Reshaping a nanobody against a Micrococcales acyltransferase

A patch of beta strands and neighbouring loops on an acyltransferase from Micrococcales offers a binder a mixed surface of aliphatic side chains, glycines and charged groups. Here a 113-residue nanobody covers that patch. All structures and outcomes below are computed predictions, and none has been tested at the bench.

The target sequence is: MKIDIAWSTLVRPGCLIRSRRLTVGRGSTINYACVFDNRAGVRIGDRVGIGIGVKFLNTDHDISDPDCRAGSGKSAGVLVGDGVFIGSNAVILPGVTIGDGAVIGASALVSTDCEPHGLYVGVPARLVRTLPLETEPKTATSS

The starting nanobody is: DVQLQASGGGSVQAGGSLRLSCVASQNVKSFLGPGWYRQVPGSQRERVALIFYGDPSYAGSVEGRFTISRDNAKNSIYLQMNNLKPEDSAVYYCRAIGSRFYWGQGTQVTVSS

Predicted starting complex, target first:
Amino acid sequence: MKIDIAWSTLVRPGCLIRSRRLTVGRGSTINYACVFDNRAGVRIGDRVGIGIGVKFLNTDHDISDPDCRAGSGKSAGVLVGDGVFIGSNAVILPGVTIGDGAVIGASALVSTDCEPHGLYVGVPARLVRTLPLETEPKTATSS
Amino acid sequence: DVQLQASGGGSVQAGGSLRLSCVASQNVKSFLGPGWYRQVPGSQRERVALIFYGDPSYAGSVEGRFTISRDNAKNSIYLQMNNLKPEDSAVYYCRAIGSRFYWGQGTQVTVSS
């Protein structure tokens, strides 16, 4: 398996990619200093914007042993749909699926799946509202 | 909205096989990102297998033993579970990703040693 980044996708400097298991679709942007702890894979779709310093985590530890909280490793990949925007410094935990068109606020801790077109913010990230599925007119008037 | 109906659970001895099915109740395009989750009482629901943009993804604990597939003509997704272990005992739920997440009802899988 190898890194597969579409030719139209921009990857800014300073990213750490720990394995070959990274797929990025067309027309996406990965901003500066992102971290891909991607031993179980990270798939990012088309037209995705990834902010500065976003971390995609694939590994966690069993914490049940009080003498060694960093216990056995567990791995699960991260899946990101098309048209998603992930704000700077967000942290995406192992096994998360982010549906198409979702927006993740800056510095959010994403510990659960994000529904398509949902706006998620905070620590832990919560759904604030669902975004429109169609491009809205510039004005708010109904015409 | 979309209703999902899961079936195919049951009891089996360790090493055995089961095939789960999940059928949409109506003819809709709700099978964007279909998958299977499972839950043991007292624990959180965990991802087992997911088809995301045509690519299967599996939890490490089931990789090589379980196979997810779908049949778009029948509005169905399937989970073939081979070499079952007692730790696979759980209620299994199917999910589809459409305008929101849609969940089916659970089907119980019990694997005896």

Residues are numbered sequentially along each chain, without an antibody numbering scheme. A script makes each variant from the parent sequence, meaning the best design so far.

At the start, the nanobody's framework hydrogen bonds through Tyr37 to target Asp113, and through Arg47 to target Thr97 and the Gly77 backbone. The binding loop CDR2 brings Phe52 and Tyr53 to the surface, while CDR3 brings Phe101 and a salt bridge from Arg95 to target Asp113.

Is the nanobody predicted to be a worse binder after Ser99Asp? Yes, it is. In CDR3, Ser99 only grazes target Pro116, and with aspartate the nanobody cannot be placed reliably on the target. Extra negative charge may be unwelcome near an acidic loop, but so faint a contact explains little. The starting sequence stays.

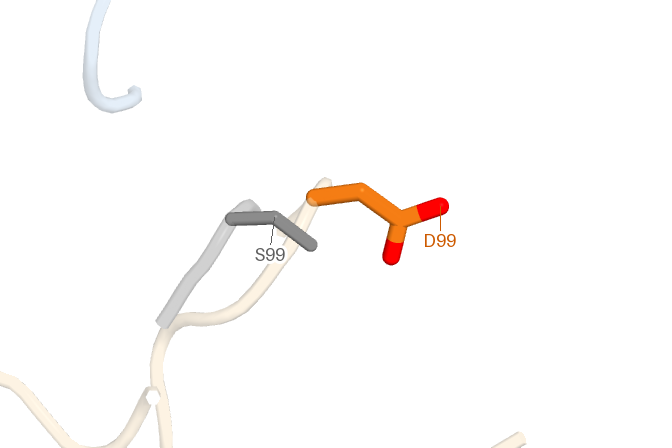
Ser99Asp laid onto the parent's pose, with the old side chain gray and the new one orange; target residues, blue in other close-ups, are too distant to draw. Dashes in these pictures mark polar contacts in a single prediction; some don't hold up in repeat predictions, and the text doesn't count them.

Is Phe52Asn an upgrade over the parent sequence? No, it is a predicted downgrade. Phe52 rests against target Arg43, Leu79, Val80 and Gly81, whereas the asparagine variant finds no convincing position. A small polar amide probably cannot replace a broad ring on this largely nonpolar patch.

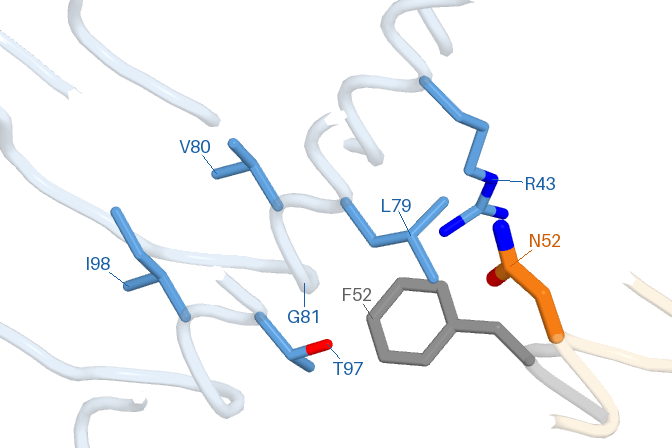
Phe52Asn overlaid on the parent's pose, near target Arg43, Leu79, Val80 and Gly81.

Is the Tyr53Lys variant worth synthesizing for tighter binding? Yes, the prediction says it likely is. Tyr53 lies against target Asp82 and hydrogen bonds to Asp100. Lysine instead forms salt bridges with target Asp46 and Asp82, and the nanobody shifts its position. A flexible, positive side chain seems well suited to this cluster of aspartates. Lys53 is carried forward.

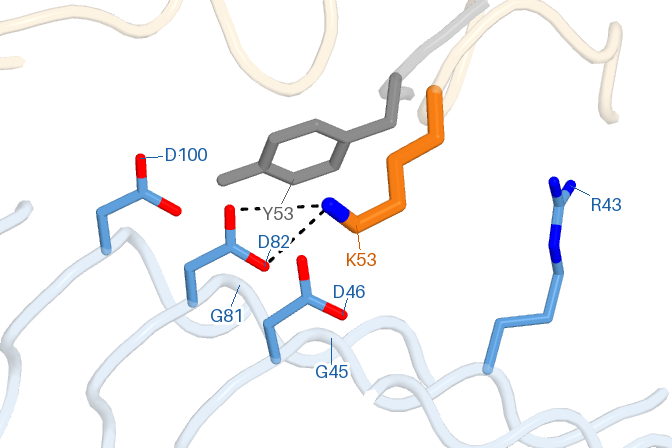
Tyr53Lys with target Asp46, Asp82, Asp100 and their neighbours.

What is the verdict on Leu32Phe: a help, a hindrance or neither? Neither, really, for predicted binding. In CDR1, Leu32 brushes target Gly81 and Asp100. The larger ring settles against Gly81, but the closer contact brings no evident benefit, so leucine stays.

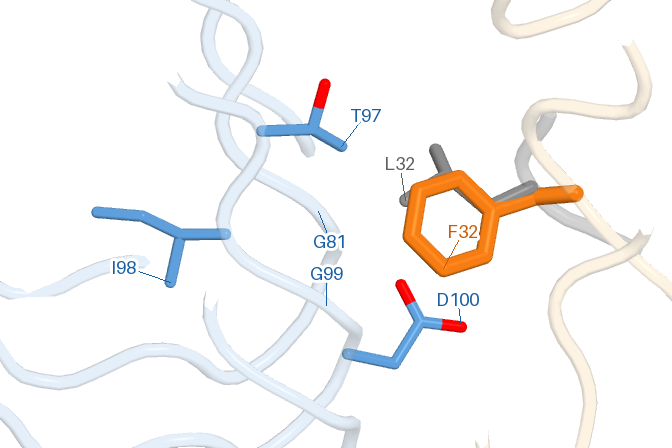
Leu32Phe beside target Gly81 and the stretch from Thr97 to Asp100.

Is the Leu50Arg/Phe52Ala/Arg100Tyr variant worse at binding than its parent? Yes, it is predicted to be far worse. In the parent, Leu50 leans on target Leu79, Phe52 covers target Arg43, Leu79 and Val80, and Arg100 skims target Glu115 and Pro116. The variant has no dependable placement. Losing the nonpolar cover over Leu79 is a plausible cause, though the blame cannot be divided among simultaneous mutations.

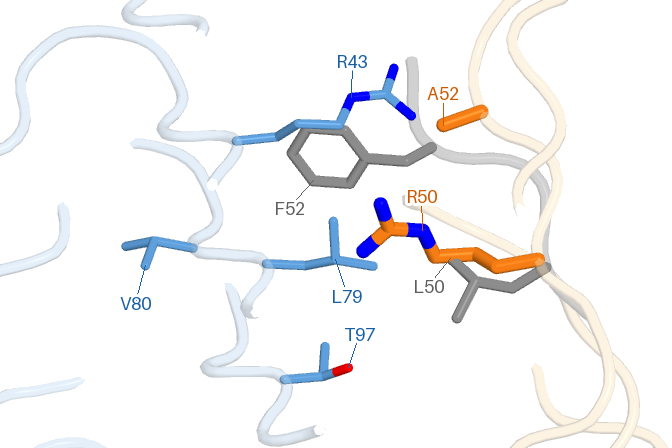
Leu50Arg and Phe52Ala overlaid on the parent's pose, with target Arg43, Leu79, Val80 and Thr97.

Does Asp55Ser leave the nanobody a worse binder? No, it is expected to bind about the same. Asp55 in CDR2 forms a salt bridge with target Arg43, and serine replaces it with a backbone hydrogen bond to the same residue. That charge pair appears dispensable, but the parent sequence is unchanged.

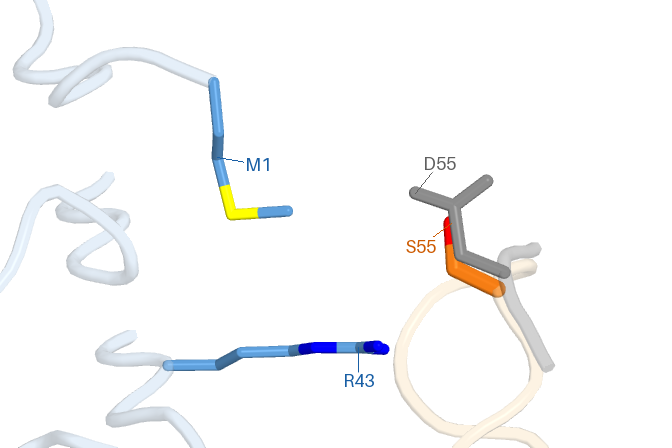
Asp55Ser with target Met1 and Arg43.

Would Phe101Asn be an upgrade for binding? No, it is a large downgrade in the prediction. Phe101 lies along the target loop of Asp113, Cys114, Glu115 and Pro116, with a backbone hydrogen bond to Glu115. With asparagine, no trustworthy arrangement of the complex emerges. The ring probably gives this loop a broad surface to rest on, which a short amide cannot supply.

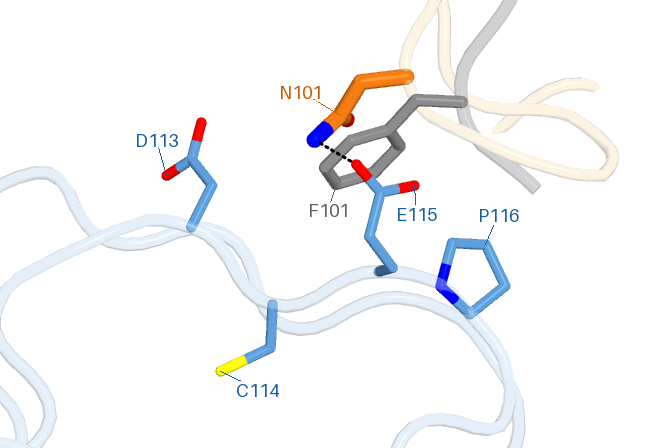
Phe101Asn against target Asp113, Cys114, Glu115 and Pro116.

Is Phe52Trp/Arg100Ile/Phe101Gly worth making if tighter binding is the goal? No, it is predicted to bind worse. Trp52 keeps the backbone hydrogen bond to target Arg43 and spreads over Leu79, Val80, Gly81 and Thr97. Ile100 and Gly101, however, lose hold of the target loop around Glu115.

Elsewhere, Arg47 gains a hydrogen bond to the target's Gly95 backbone, and Lys53 and Arg95 gain salt bridges to target Asp100 and Glu115, respectively. Losing the Phe101 ring may outweigh all this, but tryptophan's own effect cannot be separated out.

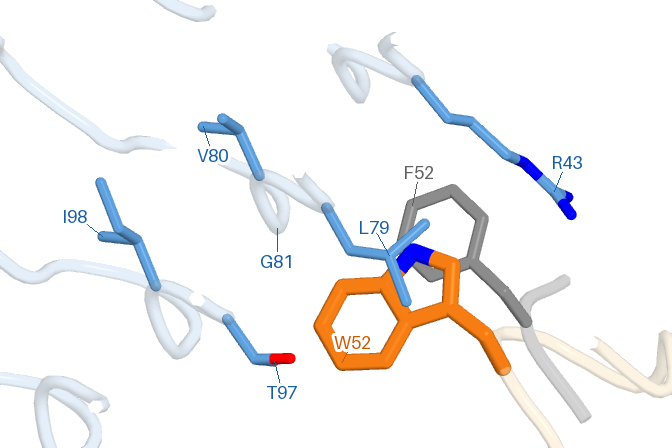
Phe52Trp among target Arg43, Leu79, Val80, Gly81 and Thr97.

Does Ser57Val help binding, hinder it or do neither? It helps, according to the prediction. Ser57 in CDR2 hardly reaches target Arg43, while valine nestles against it, plausibly using the hydrocarbon part of the arginine side chain. The nanobody's Arg47 also gains a hydrogen bond to the backbone of target Gly95. Val57 joins Lys53 in the parent sequence.

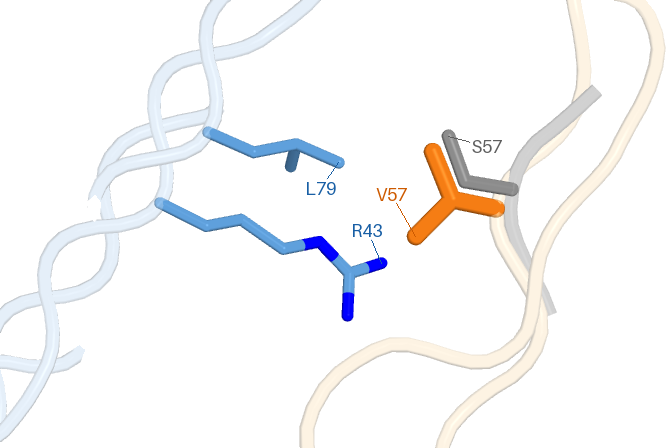
Ser57Val next to target Arg43 and Leu79.

Is the Pro56Thr variant worse at binding than this new parent? Yes, its computed binding is worse. Both residues make only glancing contact with target Arg43, but the hydrogen bond from nanobody Arg47 to target Gly95 disappears. This suggests an indirect effect on how the nanobody sits. Proline stays.

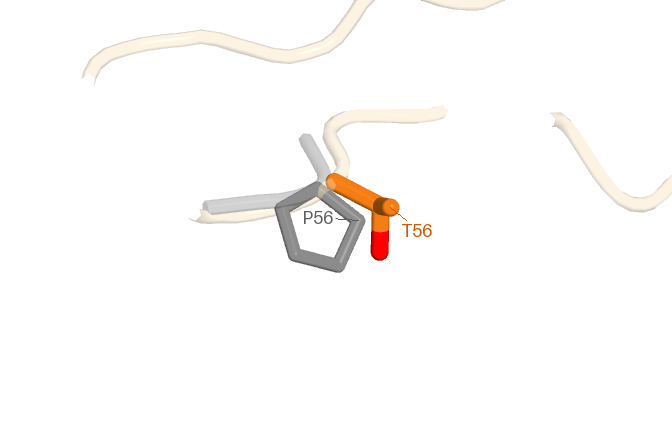
Pro56Thr, with no target residue near enough to draw.

Is the nanobody a poorer binder after Pro56Lys? No, predicted binding is about the same. Lysine gives up proline's faint touch on target Arg43 and finds no lasting partner. Proline therefore seems not to be essential, and the local contacts do not explain why lysine is tolerated when threonine is not. The parent is retained.

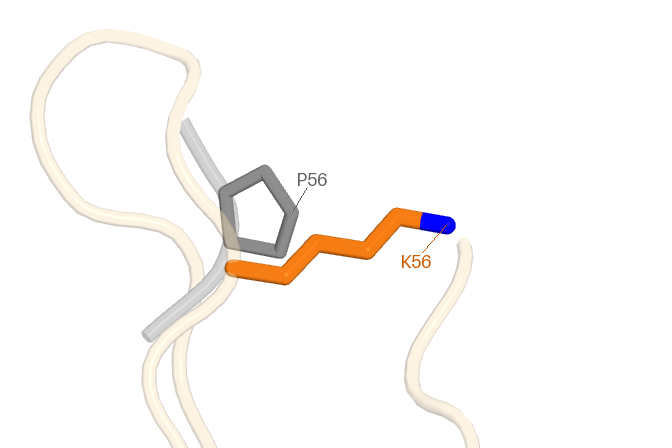
Pro56Lys, with no target residue within drawing distance.

Does Leu32Ser upgrade the parent sequence? Yes, it is a predicted upgrade. Leu32 lightly touches target Gly81, Gly99 and Asp100, and serine keeps only the touch on Asp100. Meanwhile, nanobody Lys53 recovers its salt bridge to target Asp46, which had lapsed. Since phenylalanine did no harm here, simple crowding is a doubtful explanation; a small polar residue may just suit the acidic surroundings. Ser32 is kept.

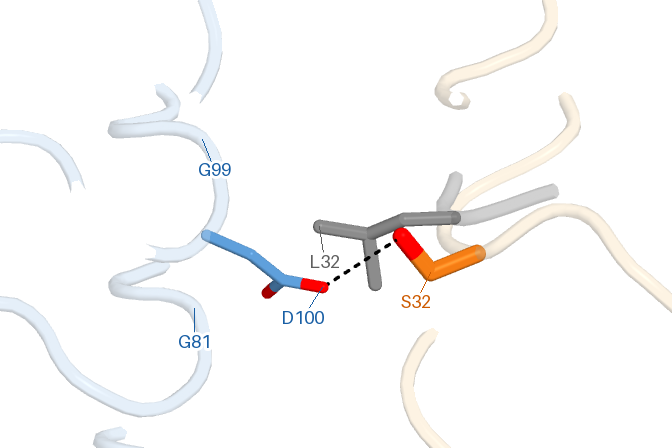
Leu32Ser near target Gly81, Gly99 and Asp100.

Is Ser99Asp worth synthesizing on this updated parent? Probably not, as modelled binding looks unchanged. Serine and aspartate both just skim target Pro116 and Leu133, and the mutation is not adopted. Its earlier penalty is absent, so the effect apparently depends on the rest of the sequence.

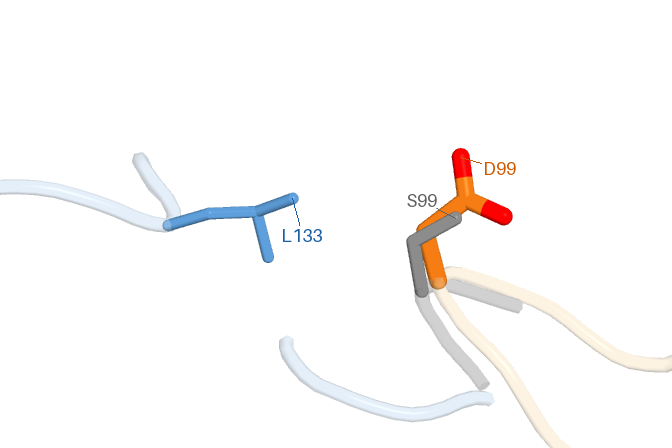
Ser99Asp with target Leu133.

Is Gly98Gln a help, a hindrance or neither? Neither, as far as predicted binding goes. Like glycine, glutamine scarcely meets target Pro116. Nanobody Leu50 loses its packing against target Leu79, and Lys53 loses contact with target Gly45 and Asp46, suggesting that these interactions are not critical. Gly98 remains in the parent.

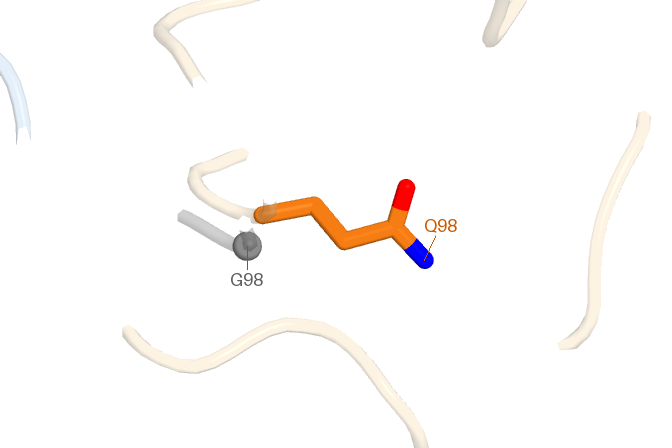
Gly98Gln, with no target residue close enough to show.

Does the Phe52Ala variant bind worse than the parent sequence? Yes, far worse in the prediction. Where the ring spans target Arg43, Leu79, Val80 and Gly81, alanine only brushes Leu79. Nanobody Asp55 also trades its salt bridge with target Arg43 for a backbone hydrogen bond, and Lys53 leaves target Gly45. Made alone this time, the mutation shows that removing the ring is enough for a large loss.

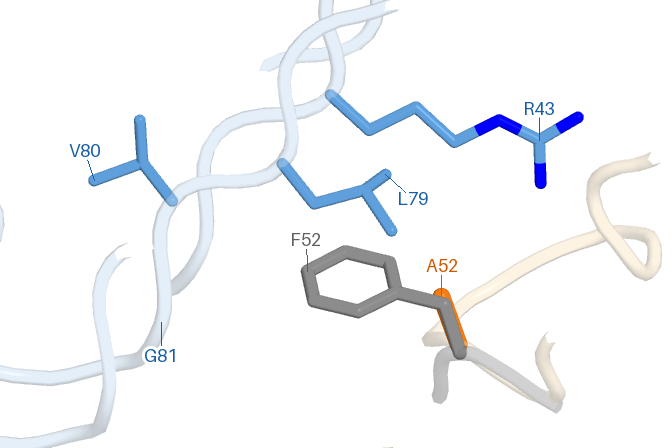
Phe52Ala facing target Arg43, Leu79, Val80 and Gly81.

Is the nanobody a weaker binder after Phe52Leu? Yes, it is predicted to be far weaker. Leucine still rests on target Arg43 but gives up Leu79, Val80 and Gly81, and nanobody Lys53 again leaves target Gly45. Being hydrophobic is apparently not enough; the reach and flat face of the ring probably matter too. Phe52 stays.

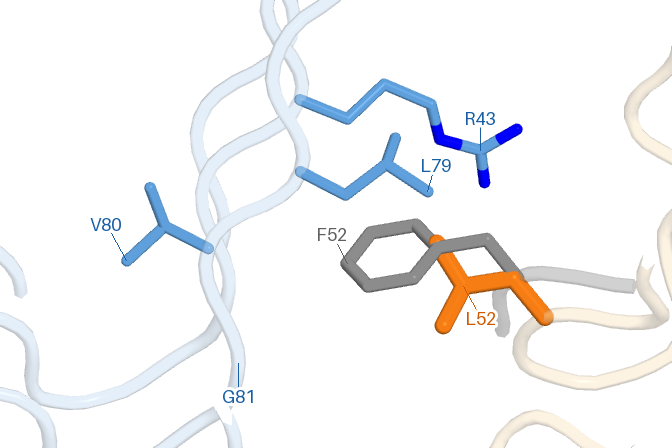
Phe52Leu beside target Arg43, Leu79, Val80 and Gly81.

Is Pro34Ile/Gly98Tyr/Ser99Asp an upgrade over the parent sequence? Yes, predicted binding improves. Neither proline nor isoleucine at position 34 holds a contact with the target, and positions 98 and 99 still only graze target Pro116, with the touch on Leu133 gone.

Elsewhere, Lys53 gains a salt bridge to target Asp100 and Arg95 settles against target Asp113, while Leu50, Phe52 and Lys53 lose packing against target Leu79, Arg43 and Gly45, respectively. The benefit may come from an adjusted fit, and no single mutation can be credited. All three are kept.

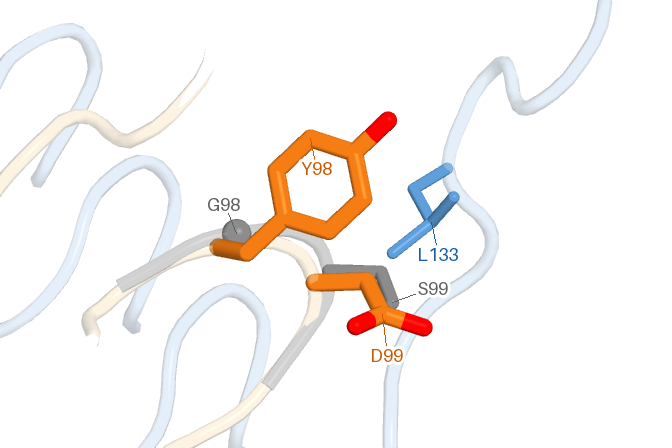
Ser99Asp and Gly98Tyr with target Leu133.

The best design overall is thus Leu32Ser/Pro34Ile/Tyr53Lys/Ser57Val/Gly98Tyr/Ser99Asp. It is predicted to bind far better than the starting nanobody, and its interface is modelled with confidence.

Its sequence is: DVQLQASGGGSVQAGGSLRLSCVASQNVKSFSGIGWYRQVPGSQRERVALIFKGDPVYAGSVEGRFTISRDNAKNSIYLQMNNLKPEDSAVYYCRAIYDRFYWGQGTQVTVSS

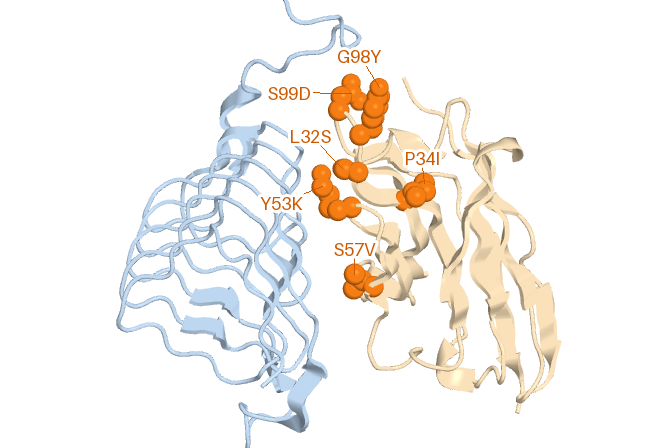
The whole final complex, with the target pale blue, the nanobody pale orange and side chains that differ from the start as orange spheres.

For this target, the predictions favor aromatic anchors flanked by positive charge. Binder Phe52 covers target Leu79, Val80 and Gly81, while binder Phe101 lies along the target loop from Asp113 to Pro116. Lys53 pairs with target Asp82 and Asp100. Arg95 pairs with target Asp113, and Arg47 hydrogen bonds to target Thr97 and the Gly77 and Gly95 backbones, although neither arginine is tested by mutation.

Around that core, the predictions favor a small polar serine at binder position 32 and a compact nonpolar valine at 57, which ends up against target Leu79. Binder positions 55, 98 and 99 look more permissive, though aspartate at 99 depends on context. The predictions argue against threonine at 56 and, above all, against replacing the ring at 52 or 101 with a smaller side chain, even one as hydrophobic as leucine at 52.